# Fitting an antibody Fv to a chlamydial lipoyl-binding domain

This site asks a binder to handle two kinds of chemistry at once. Its strands mix aliphatic side chains, which favor burial, with carboxylates and backbone groups, which need polar partners once water is displaced. The target is the lipoyl-binding domain of the glycine cleavage system H-like protein from Chlamydia trachomatis serovar D. Every structure and binding outcome here is computed, not measured.

Target sequence: IVKLGLSSQMREHLGNILHIDLPSLGAFIKEGEKLCILESSKSAIEVLSPVSGEVLEVNTALEDDILPVNNATESEGWFVVLQ

Starting Fv: VH: EVQLVESGGGLVQPGGSLRLSCAASGFTFDDYYMNWVRQAPGKGLEWVGEIYIKKFSYTTHYAESVKGRFTISRDDSKNSLYLQMNSLKTEDTAVYYCARDEIEDFGNLVTKYGFDPWGQGTTVTVSS VL: DIVMTQTPLSLSVTPGQPASISCKSSQSRHASPIRPYLNWVLQKPGQSPQRLIYEWKNRSSGVPDRFSGSGSGTDFTLKISRVEAEDVGVYYCMQEYSPPTFGQGTKLEIK

Predicted structure:
């Protein structure tokens, strides 16, 4: 079981995140495949999965309120849980 | 100077096989996704497939029209991209281009800036 | 796959006049991030394709500022403020959000 999100260093590199396109619950994601897509003010950023797994949980609150990705990056700002 | 040069095109019978090569120079080949795009005579551009970098397990994706028949590979030590085409059909007749996907990565984060540059193309003719 | 539909397919323009090319993507649940992945490609007569615009609005190096890209949602536009003879060729929109797909192309000719 792995909880995935941005490190504070990654978030600082990207700047403010405006939107996230999250995967579907129950989807199987292979290592090196697209996990989700972030949108910053400048560009879209693909997040590639570091491991293979089934999407067990999705932080759907981020679709309505992106603020935790920017301000609580390594806590409330998590994206998904894989198994 | 950033450059891509395709080779290996030719005349082949339906059901045959052909292997295309794309030689890269002037940039760090290992750091970029690579693509194959084809153009049938008098027609538009059709994406064929892509290959990611070593960090992302050399993941490949293919257009449905070629899936199961074509295989993309790369040899980073030779700055070379390959397209193995099997079970060729007359509709595979086209000019085949390789193209670099201009990406930027930070860890497992990737930004894409589109295909630049493109090679000059190599012609494949599938004819009985 | 995302279908890209270009209009018009052929365009004949008097030099010095503006030109506009439309590109529409098929609707999908994941279509919202298409704009940052929207590109324009030019293929001049007898040449390989070349990137013209990336991330829907950014000009590639060496592309004149009379070219501009715009759009939102599923609707995108390439504009040329004053067409010149060197602008002749076929213009393709392209997206790389999902498997990359191209529009049909728009052939630009000089009247």
């Amino acid at each position: 079981i792995v909880k995935l999100g941005l490190s504070s260093q990654m978030r600082e590199h990207l700047g403010n995140i405006l939107h996230i396109d999250l995967p579907s619950l129950g989807a199987f994601i292979k290592e090196g495949e697209k996990l989700c897509i972030l949108e910053s003010s400048k560009s879209a950023i693909e997040v590639l999965s570091p491991v293979s797994g089934e999407v067990l949980e999705v932080n759907t609150a981020l679709e309505d309120d992106i603020l935790p990705v920017n301000n609580a990056t390594e806590s409330e700002g998590w994206f998904v849980v894989l198994q | 100077e950033v450059q891509l040069v395709e080779s290996g095109g030719g005349l082949v019978q339906p059901g045959g096989s052909l292997r295309l090569s794309c030689a890269a120079s002037g940039f760090t080949f290992d750091d970029y996704y690579m693509n194959w795009v084809r153009q049938a005579p008098g027609k538009g551009l059709e994406w064929v497939g892509e290959i990611y970098i070593k960090k992302f397990s050399y993941t490949t994706h293919y257009a449905e029209s070629v899936k199961g028949r074509f295989t993309i590979s790369r040899d980073d030590s030779k700055n070379s991209l390959y397209l193995q085409m099997n079970s060729l059909k007359t509709e595979d007749t086209a000019v085949y281009y390789c193209a670099r996907d201009e990406i930027e990565d930070f860890g497992n984060l990737v930004t894409k800036y589109g295909f630049d540059p493109w090679g000059q193309g190599t012609t494949v003719t599938v004819s009985s | 796959d995302i279908v890209m539909t270009q209009t018009p397919l052929s365009l004949s323009v008097t030099p010095g006049q503006p030109a506009s090319i439309s590109c529409k993507s098929s609707q999908s649940r994941h279509a919202s991030p298409i704009r940052p992945y929207l590109n324009w490609v030019l293929q001049k007569p007898g040449q390989s394709p070349q990137r013209l615009i990336y991330e829907w609005k950014n000009r590639s190096s060496g592309v004149p500022d009379r070219f501009s890209g715009s759009g939102s949602g599923t609707d995108f536009t390439l504009k040329i403020s004053r067409v010149e003879a060197e602008d002749v060729g076929v213009y393709y929109c392209m997206q790389e959000y999902s498997p990359p797909t191209f529009g049909q192309g728009t052939k630009l000719e000089i009247k």

Numbering is sequential along each chain, and binder residues are labelled heavy or light. At the start, CDR-H3 pairs with the target backbone at E46 and L48, CDR-H2 lies by target E33 and L48, and the light chain covers the area around target I37 and A44. Each round tests a mutation against the baseline, the best design so far.

## Round 1: heavy F106L

In this binder, heavy F106L is predicted to reduce binding sharply. The CDR-H3 phenylalanine rests against M10 and H13 on a target helix. The leucine variant cannot be placed reliably, so a need for the ring's broad face is only an inference. The baseline stands.

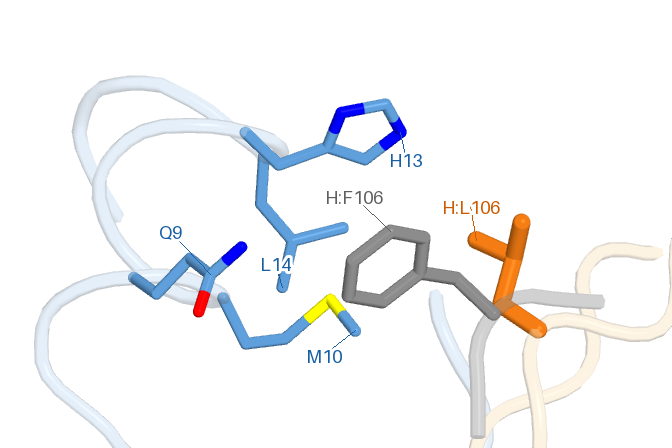
Heavy F106L, with the old side chain in gray, the new one in orange and target Q9, M10, H13 and L14 in blue. Here and below, any dashes link polar atoms that lie close in one sampled model; some don't hold up in repeat predictions, and the text doesn't count them.

## Round 2: heavy N108Y

Predicted binding after heavy N108Y is about the same. This CDR-H3 position keeps its main-chain hydrogen bond with target L48, but trades the asparagine's additional bond to that backbone for ring contact with target L48, S49 and P50. The effects may cancel, and asparagine stays.

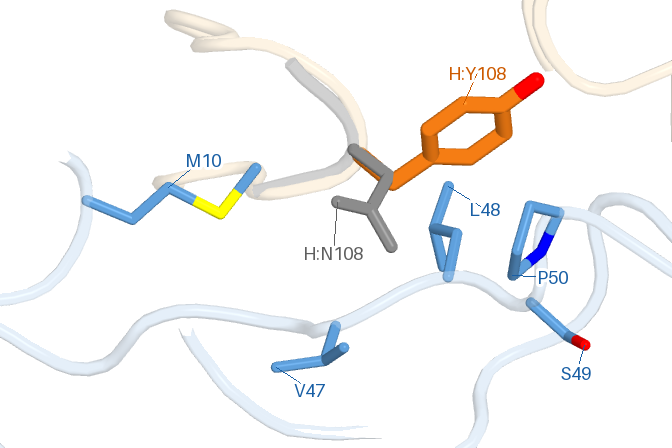
Heavy N108Y beside target L48, S49 and P50.

## Round 3: heavy T111Y

Heavy T111Y is predicted to leave binding essentially unchanged. The CDR-H3 threonine only grazes target S43, A44 and I45. Tyrosine hydrogen-bonds to target H13 and also meets L14, S43 and I45, but framework residue heavy H61 loses its bond to target E33, possibly offsetting the gain. The mutation is not kept.

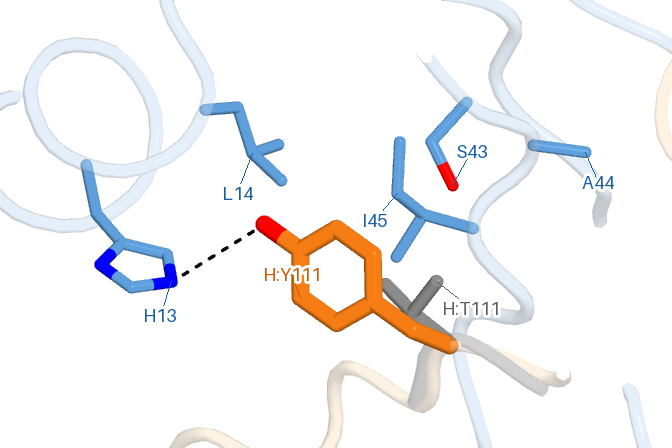
Heavy T111Y with target H13, L14, S43 and I45.

## Round 4: heavy V110I

With heavy V110I in place, predicted binding falls steeply. Both residues pair CDR-H3 with the backbone of target E46 and touch target L48, and heavy F56 even gains contact with target G32. The contacts do not explain the drop, though the extra methyl group may lack room. Valine stays.

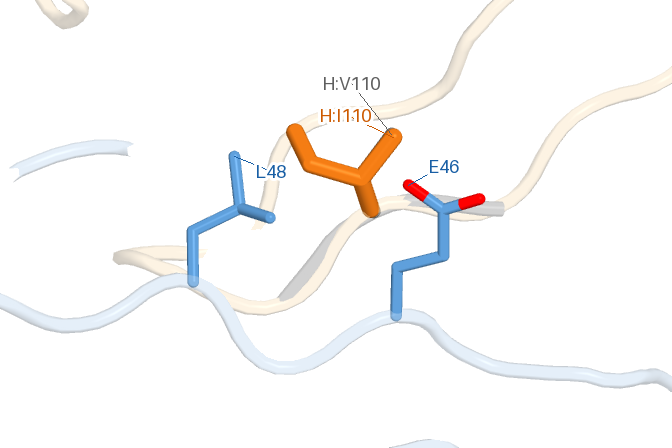
Heavy V110I near target E46 and L48.

## Round 5: light P36K

The complex bearing light P36K is expected to be tighter than the baseline. The CDR-L1 proline touches only target A44. Lysine extends along target K42, S43 and A44, forms a salt bridge with E39 and hydrogen-bonds to the S40 backbone. Reach, charge or both could help. Light K36 enters the baseline.

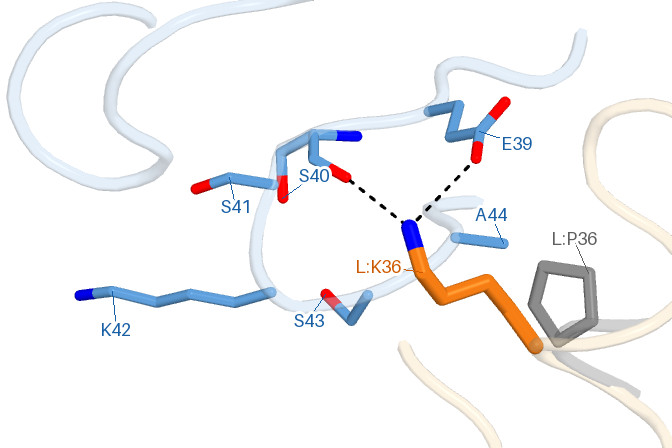
Light P36K alongside target E39 through A44.

## Round 6: heavy N108Y

In this updated binder, heavy N108Y does not appreciably alter predicted binding. Tyrosine again exchanges a side-chain hydrogen bond for packing, here against target L48 and P50, while heavy L109 loses contact with target L6. The baseline is retained.

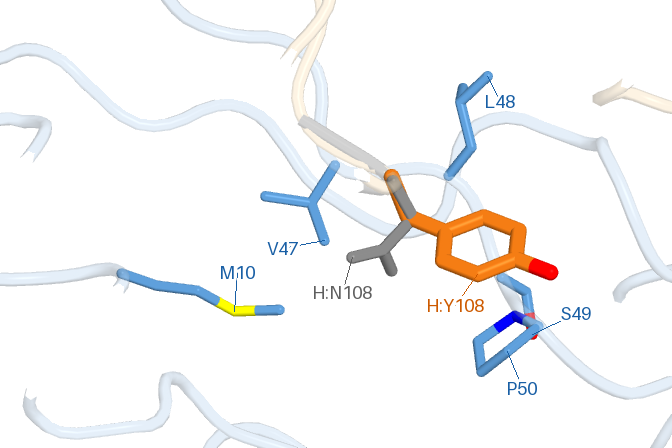
Heavy N108Y with target M10 and V47 through P50.

## Round 7: heavy Y33N

Computed binding after heavy Y33N is greatly reduced. The CDR-H1 tyrosine merely brushes target E46 and L48, and asparagine makes no lasting contact. Hydrogen bonds also disappear between heavy T59 and target G32 and between heavy H61 and target E33, suggesting that the ring supports its neighbors. Tyrosine stays.

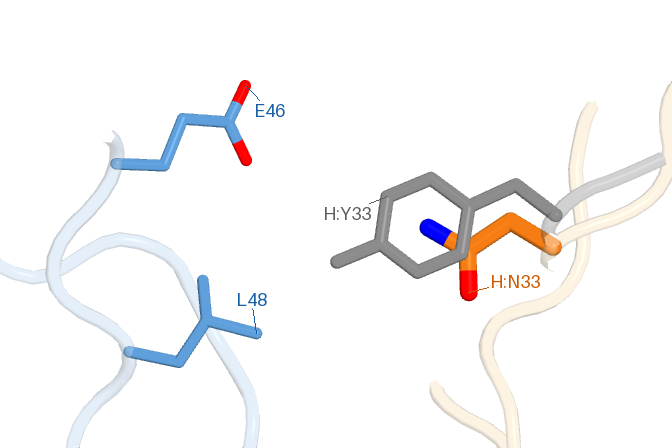
Heavy Y33N with target E46 and L48.

## Round 8: heavy V110L

Heavy V110L is predicted to weaken binding severely. Leucine preserves the backbone pairing and adds packing against target E46. However, heavy Y52 leaves target L48, and heavy T59 leaves target G32 and E33. The larger side chain may displace CDR-H2, and it is not carried forward.

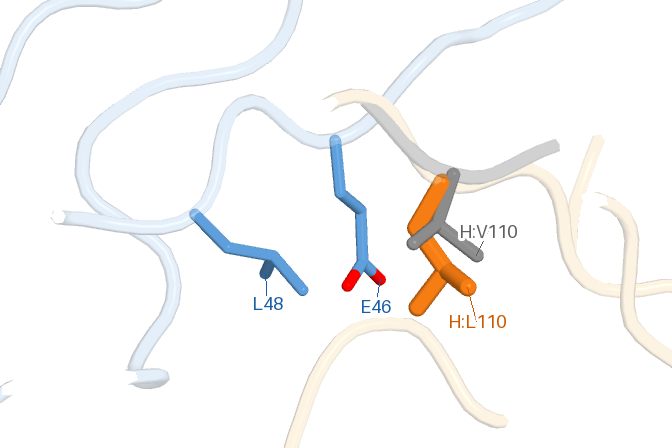
Heavy V110L beside target E46 and L48.

## Round 9: heavy V110R

With heavy V110R in place, modelled binding drops far below the baseline. Arginine adds a salt bridge to target E46, which light Y37 now also engages, but heavy Y52 and T59 lose the same contacts as with leucine. All three replacements exceed valine in size, pointing to a space limit that favorable charge cannot overcome. Valine remains.

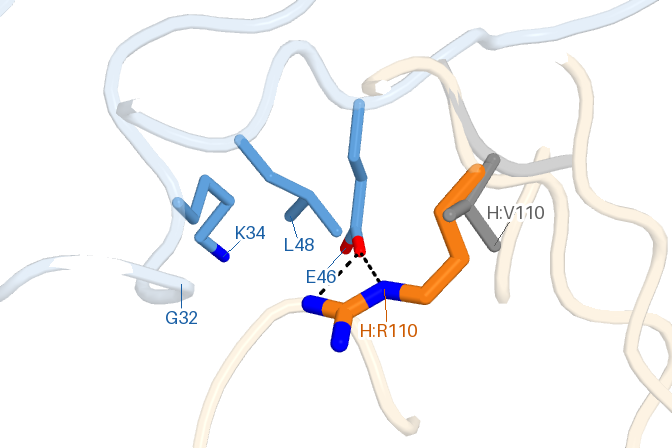
Heavy V110R among target G32, K34, E46 and L48.

## Round 10: heavy Y33T

The complex bearing heavy Y33T is expected to be much looser than the baseline. Threonine has no persistent target contact. Heavy Y52 gains a hydrogen bond to target E46, but heavy H61, heavy L109 and light K36 lose interactions with target E33, L6 and K42, respectively. This again suggests a structural role for the tyrosine, which is kept.

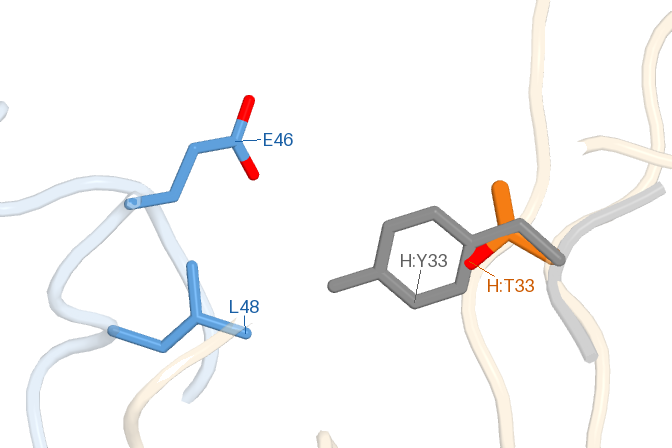
Heavy Y33T shown with target E46 and L48.

## Round 11: heavy Y52G

In this binder, heavy Y52G reduces predicted binding. Glycine removes a CDR-H2 ring that covers target L48. Heavy T59 also disengages from target G32 and E33, and heavy L109 from target L6. Lost hydrophobic cover and a more flexible loop are both plausible causes. The baseline stands.

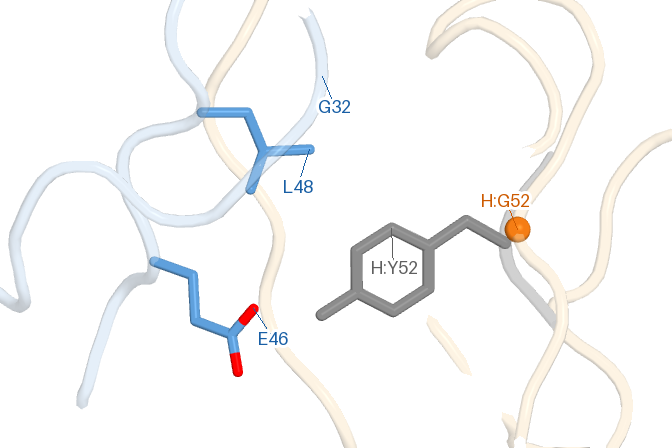
Heavy Y52G with target G32, E46 and L48.

## Round 12: heavy T59F

Predicted binding after heavy T59F is weaker. The CDR-H2 threonine hydrogen-bonds to the target G32 backbone and leans on E33. Phenylalanine touches target K30 and E33 but has no hydroxyl, and the bond from heavy H61 to target E33 goes too. This polar loop appears better matched by threonine, which stays.

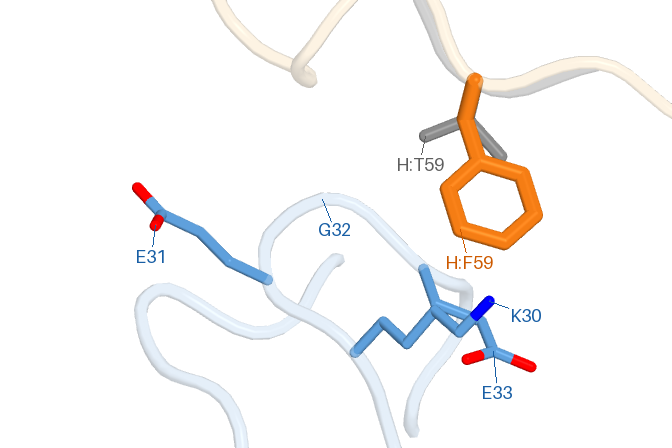
Heavy T59F beside target K30 through E33.

## Round 13: light K36F

Light K36F is predicted to strengthen binding. The salt bridge to target E39 and the hydrogen bond to S40 disappear, while the ring lies across target E39, K42, S43 and A44. Since lysine outranks proline and phenylalanine outranks lysine, covering this surface probably matters more than pairing its charge. Light F36 joins the baseline.

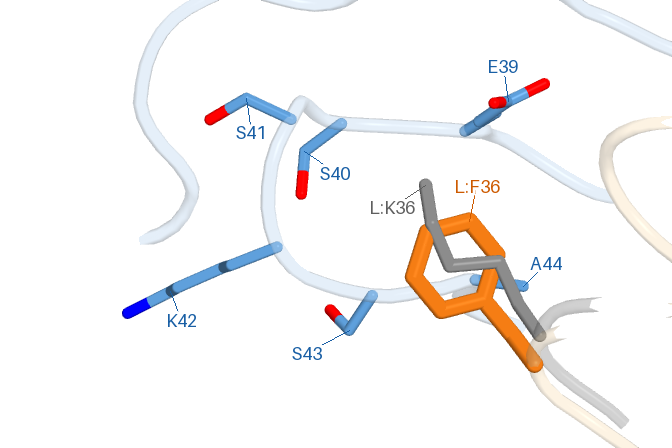
Light K36F against target E39 through A44.

## Round 14: light E55Q

With light E55Q in place, computed binding stays level. The CDR-L2 glutamate only skims target K42 and S43, and glutamine holds no regular contact, so this peripheral charge seems to contribute little. Glutamate is retained.

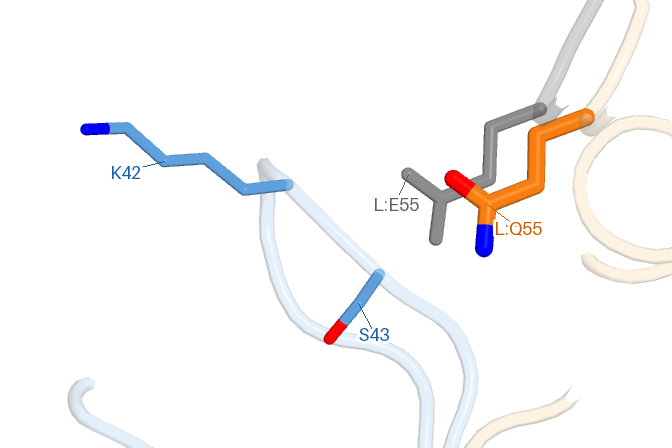
Light E55Q with target K42 and S43.

## Round 15: light F36Y

The complex bearing light F36Y is expected to be about as tight as the baseline. Both rings cover target E39, K42, S43 and A44, and the added hydroxyl finds no hydrogen-bond partner on the target. The ring appears sufficient, and phenylalanine stays.

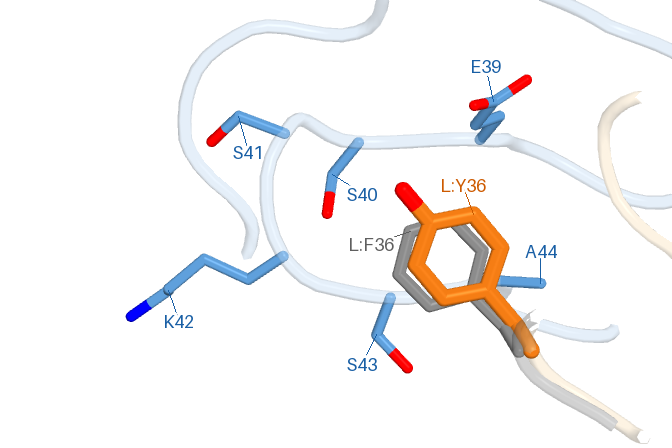
Light F36Y alongside target E39 through A44.

## Round 16: light S32G

In this binder, light S32G makes no clear difference to predicted binding. The CDR-L1 serine hydrogen-bonds to target E39, which glycine scarcely reaches. Water may replace that bond at little cost. Serine remains in the baseline.

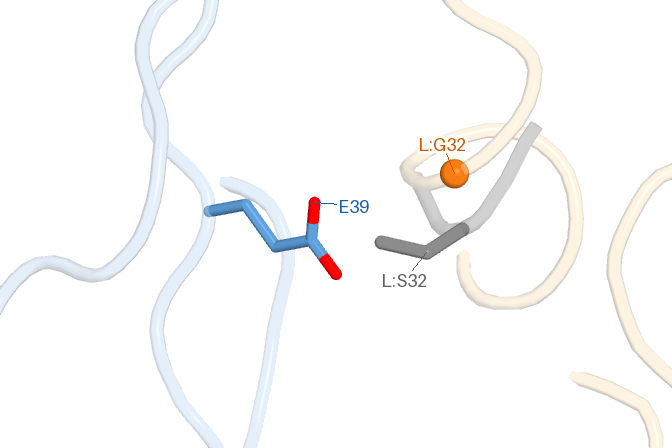
Light S32G near target E39.

## Round 17: heavy N108Y

Modelled binding after heavy N108Y, now alongside light F36, is again about unchanged. Backbone pairing with target L48 persists, and contact with target P50 replaces the side-chain hydrogen bond. The trade looks even in all three backgrounds, and asparagine stays.

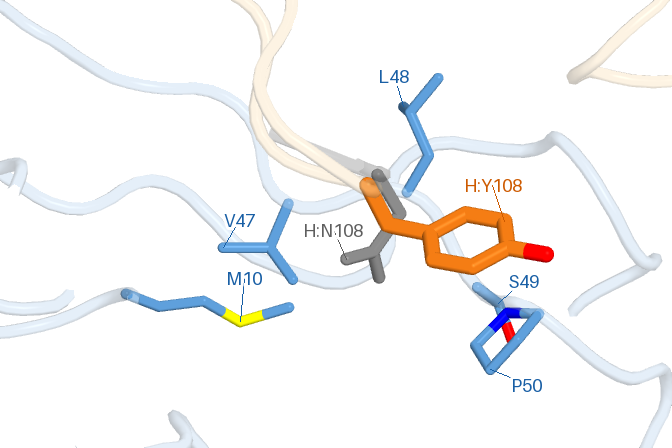
Heavy N108Y next to target V47, L48, S49 and P50.

## Round 18: light P33I

Light P33I is predicted to strengthen binding. The CDR-L1 proline makes only glancing contact with target E39 and A44, whereas isoleucine settles against target D21, I37 and E39. Light Y37 also gains packing and a hydrogen bond with target E46. Hydrophobic cover for target I37 and release of proline's backbone constraint may both contribute. The mutation is kept.

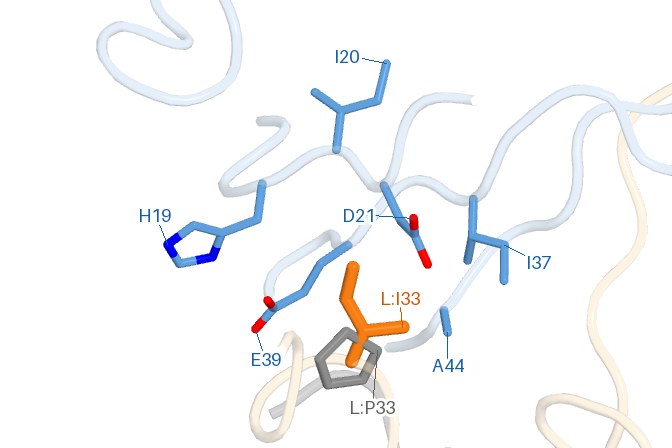
Light P33I with target D21, I37, E39 and A44.

## The best design

The best design carries light P33I/P36F and an unchanged heavy chain. It is predicted to bind far better than the start, and its interface is modelled with confidence.

Final Fv: VH: EVQLVESGGGLVQPGGSLRLSCAASGFTFDDYYMNWVRQAPGKGLEWVGEIYIKKFSYTTHYAESVKGRFTISRDDSKNSLYLQMNSLKTEDTAVYYCARDEIEDFGNLVTKYGFDPWGQGTTVTVSS VL: DIVMTQTPLSLSVTPGQPASISCKSSQSRHASIIRFYLNWVLQKPGQSPQRLIYEWKNRSSGVPDRFSGSGSGTDFTLKISRVEAEDVGVYYCMQEYSPPTFGQGTKLEIK

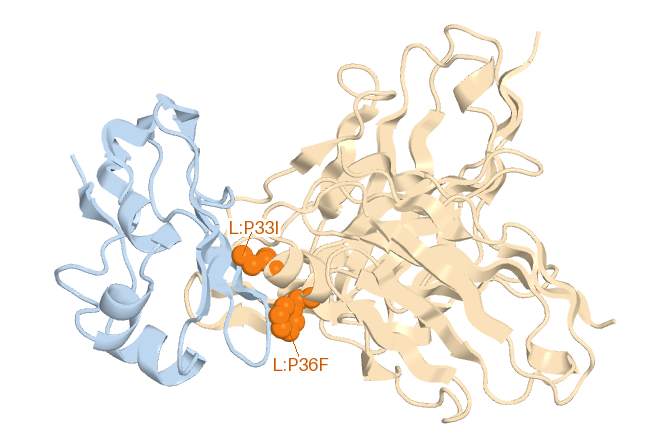
The whole final complex, with the target in pale blue, the binder in pale orange and side chains that differ from the start as orange spheres.

## What this target wants

The predictions favor a CDR-H3 that pairs with the backbone of target L48 and E46 through heavy positions 108 and 110. The first accepts asparagine or tyrosine, while the second strongly prefers valine to the larger residues tried. Heavy F106 supplies a ring for the target helix. Heavy L109 meets a hydrophobic patch and heavy K112 forms a salt bridge with target E46, though neither is tested by mutation.

Around this core, the predictions favor heavy Y52 over target L48, the small hydroxyl-bearing heavy T59 by target G32, and heavy Y33, apparently as a support. In CDR-L1, they favor nonpolar coverage: isoleucine at light 33 against target I37, and phenylalanine or tyrosine at light 36 across target E39 and K42 through A44. Light 32 and 55 tolerate the changes tried.

The changes to avoid are enlarging heavy 110, removing the rings at heavy 33, 52 or 106, and putting a bulky nonpolar ring at heavy 59. A salt bridge alone is a poor guide to predicted binding here, where close fit appears to count for more.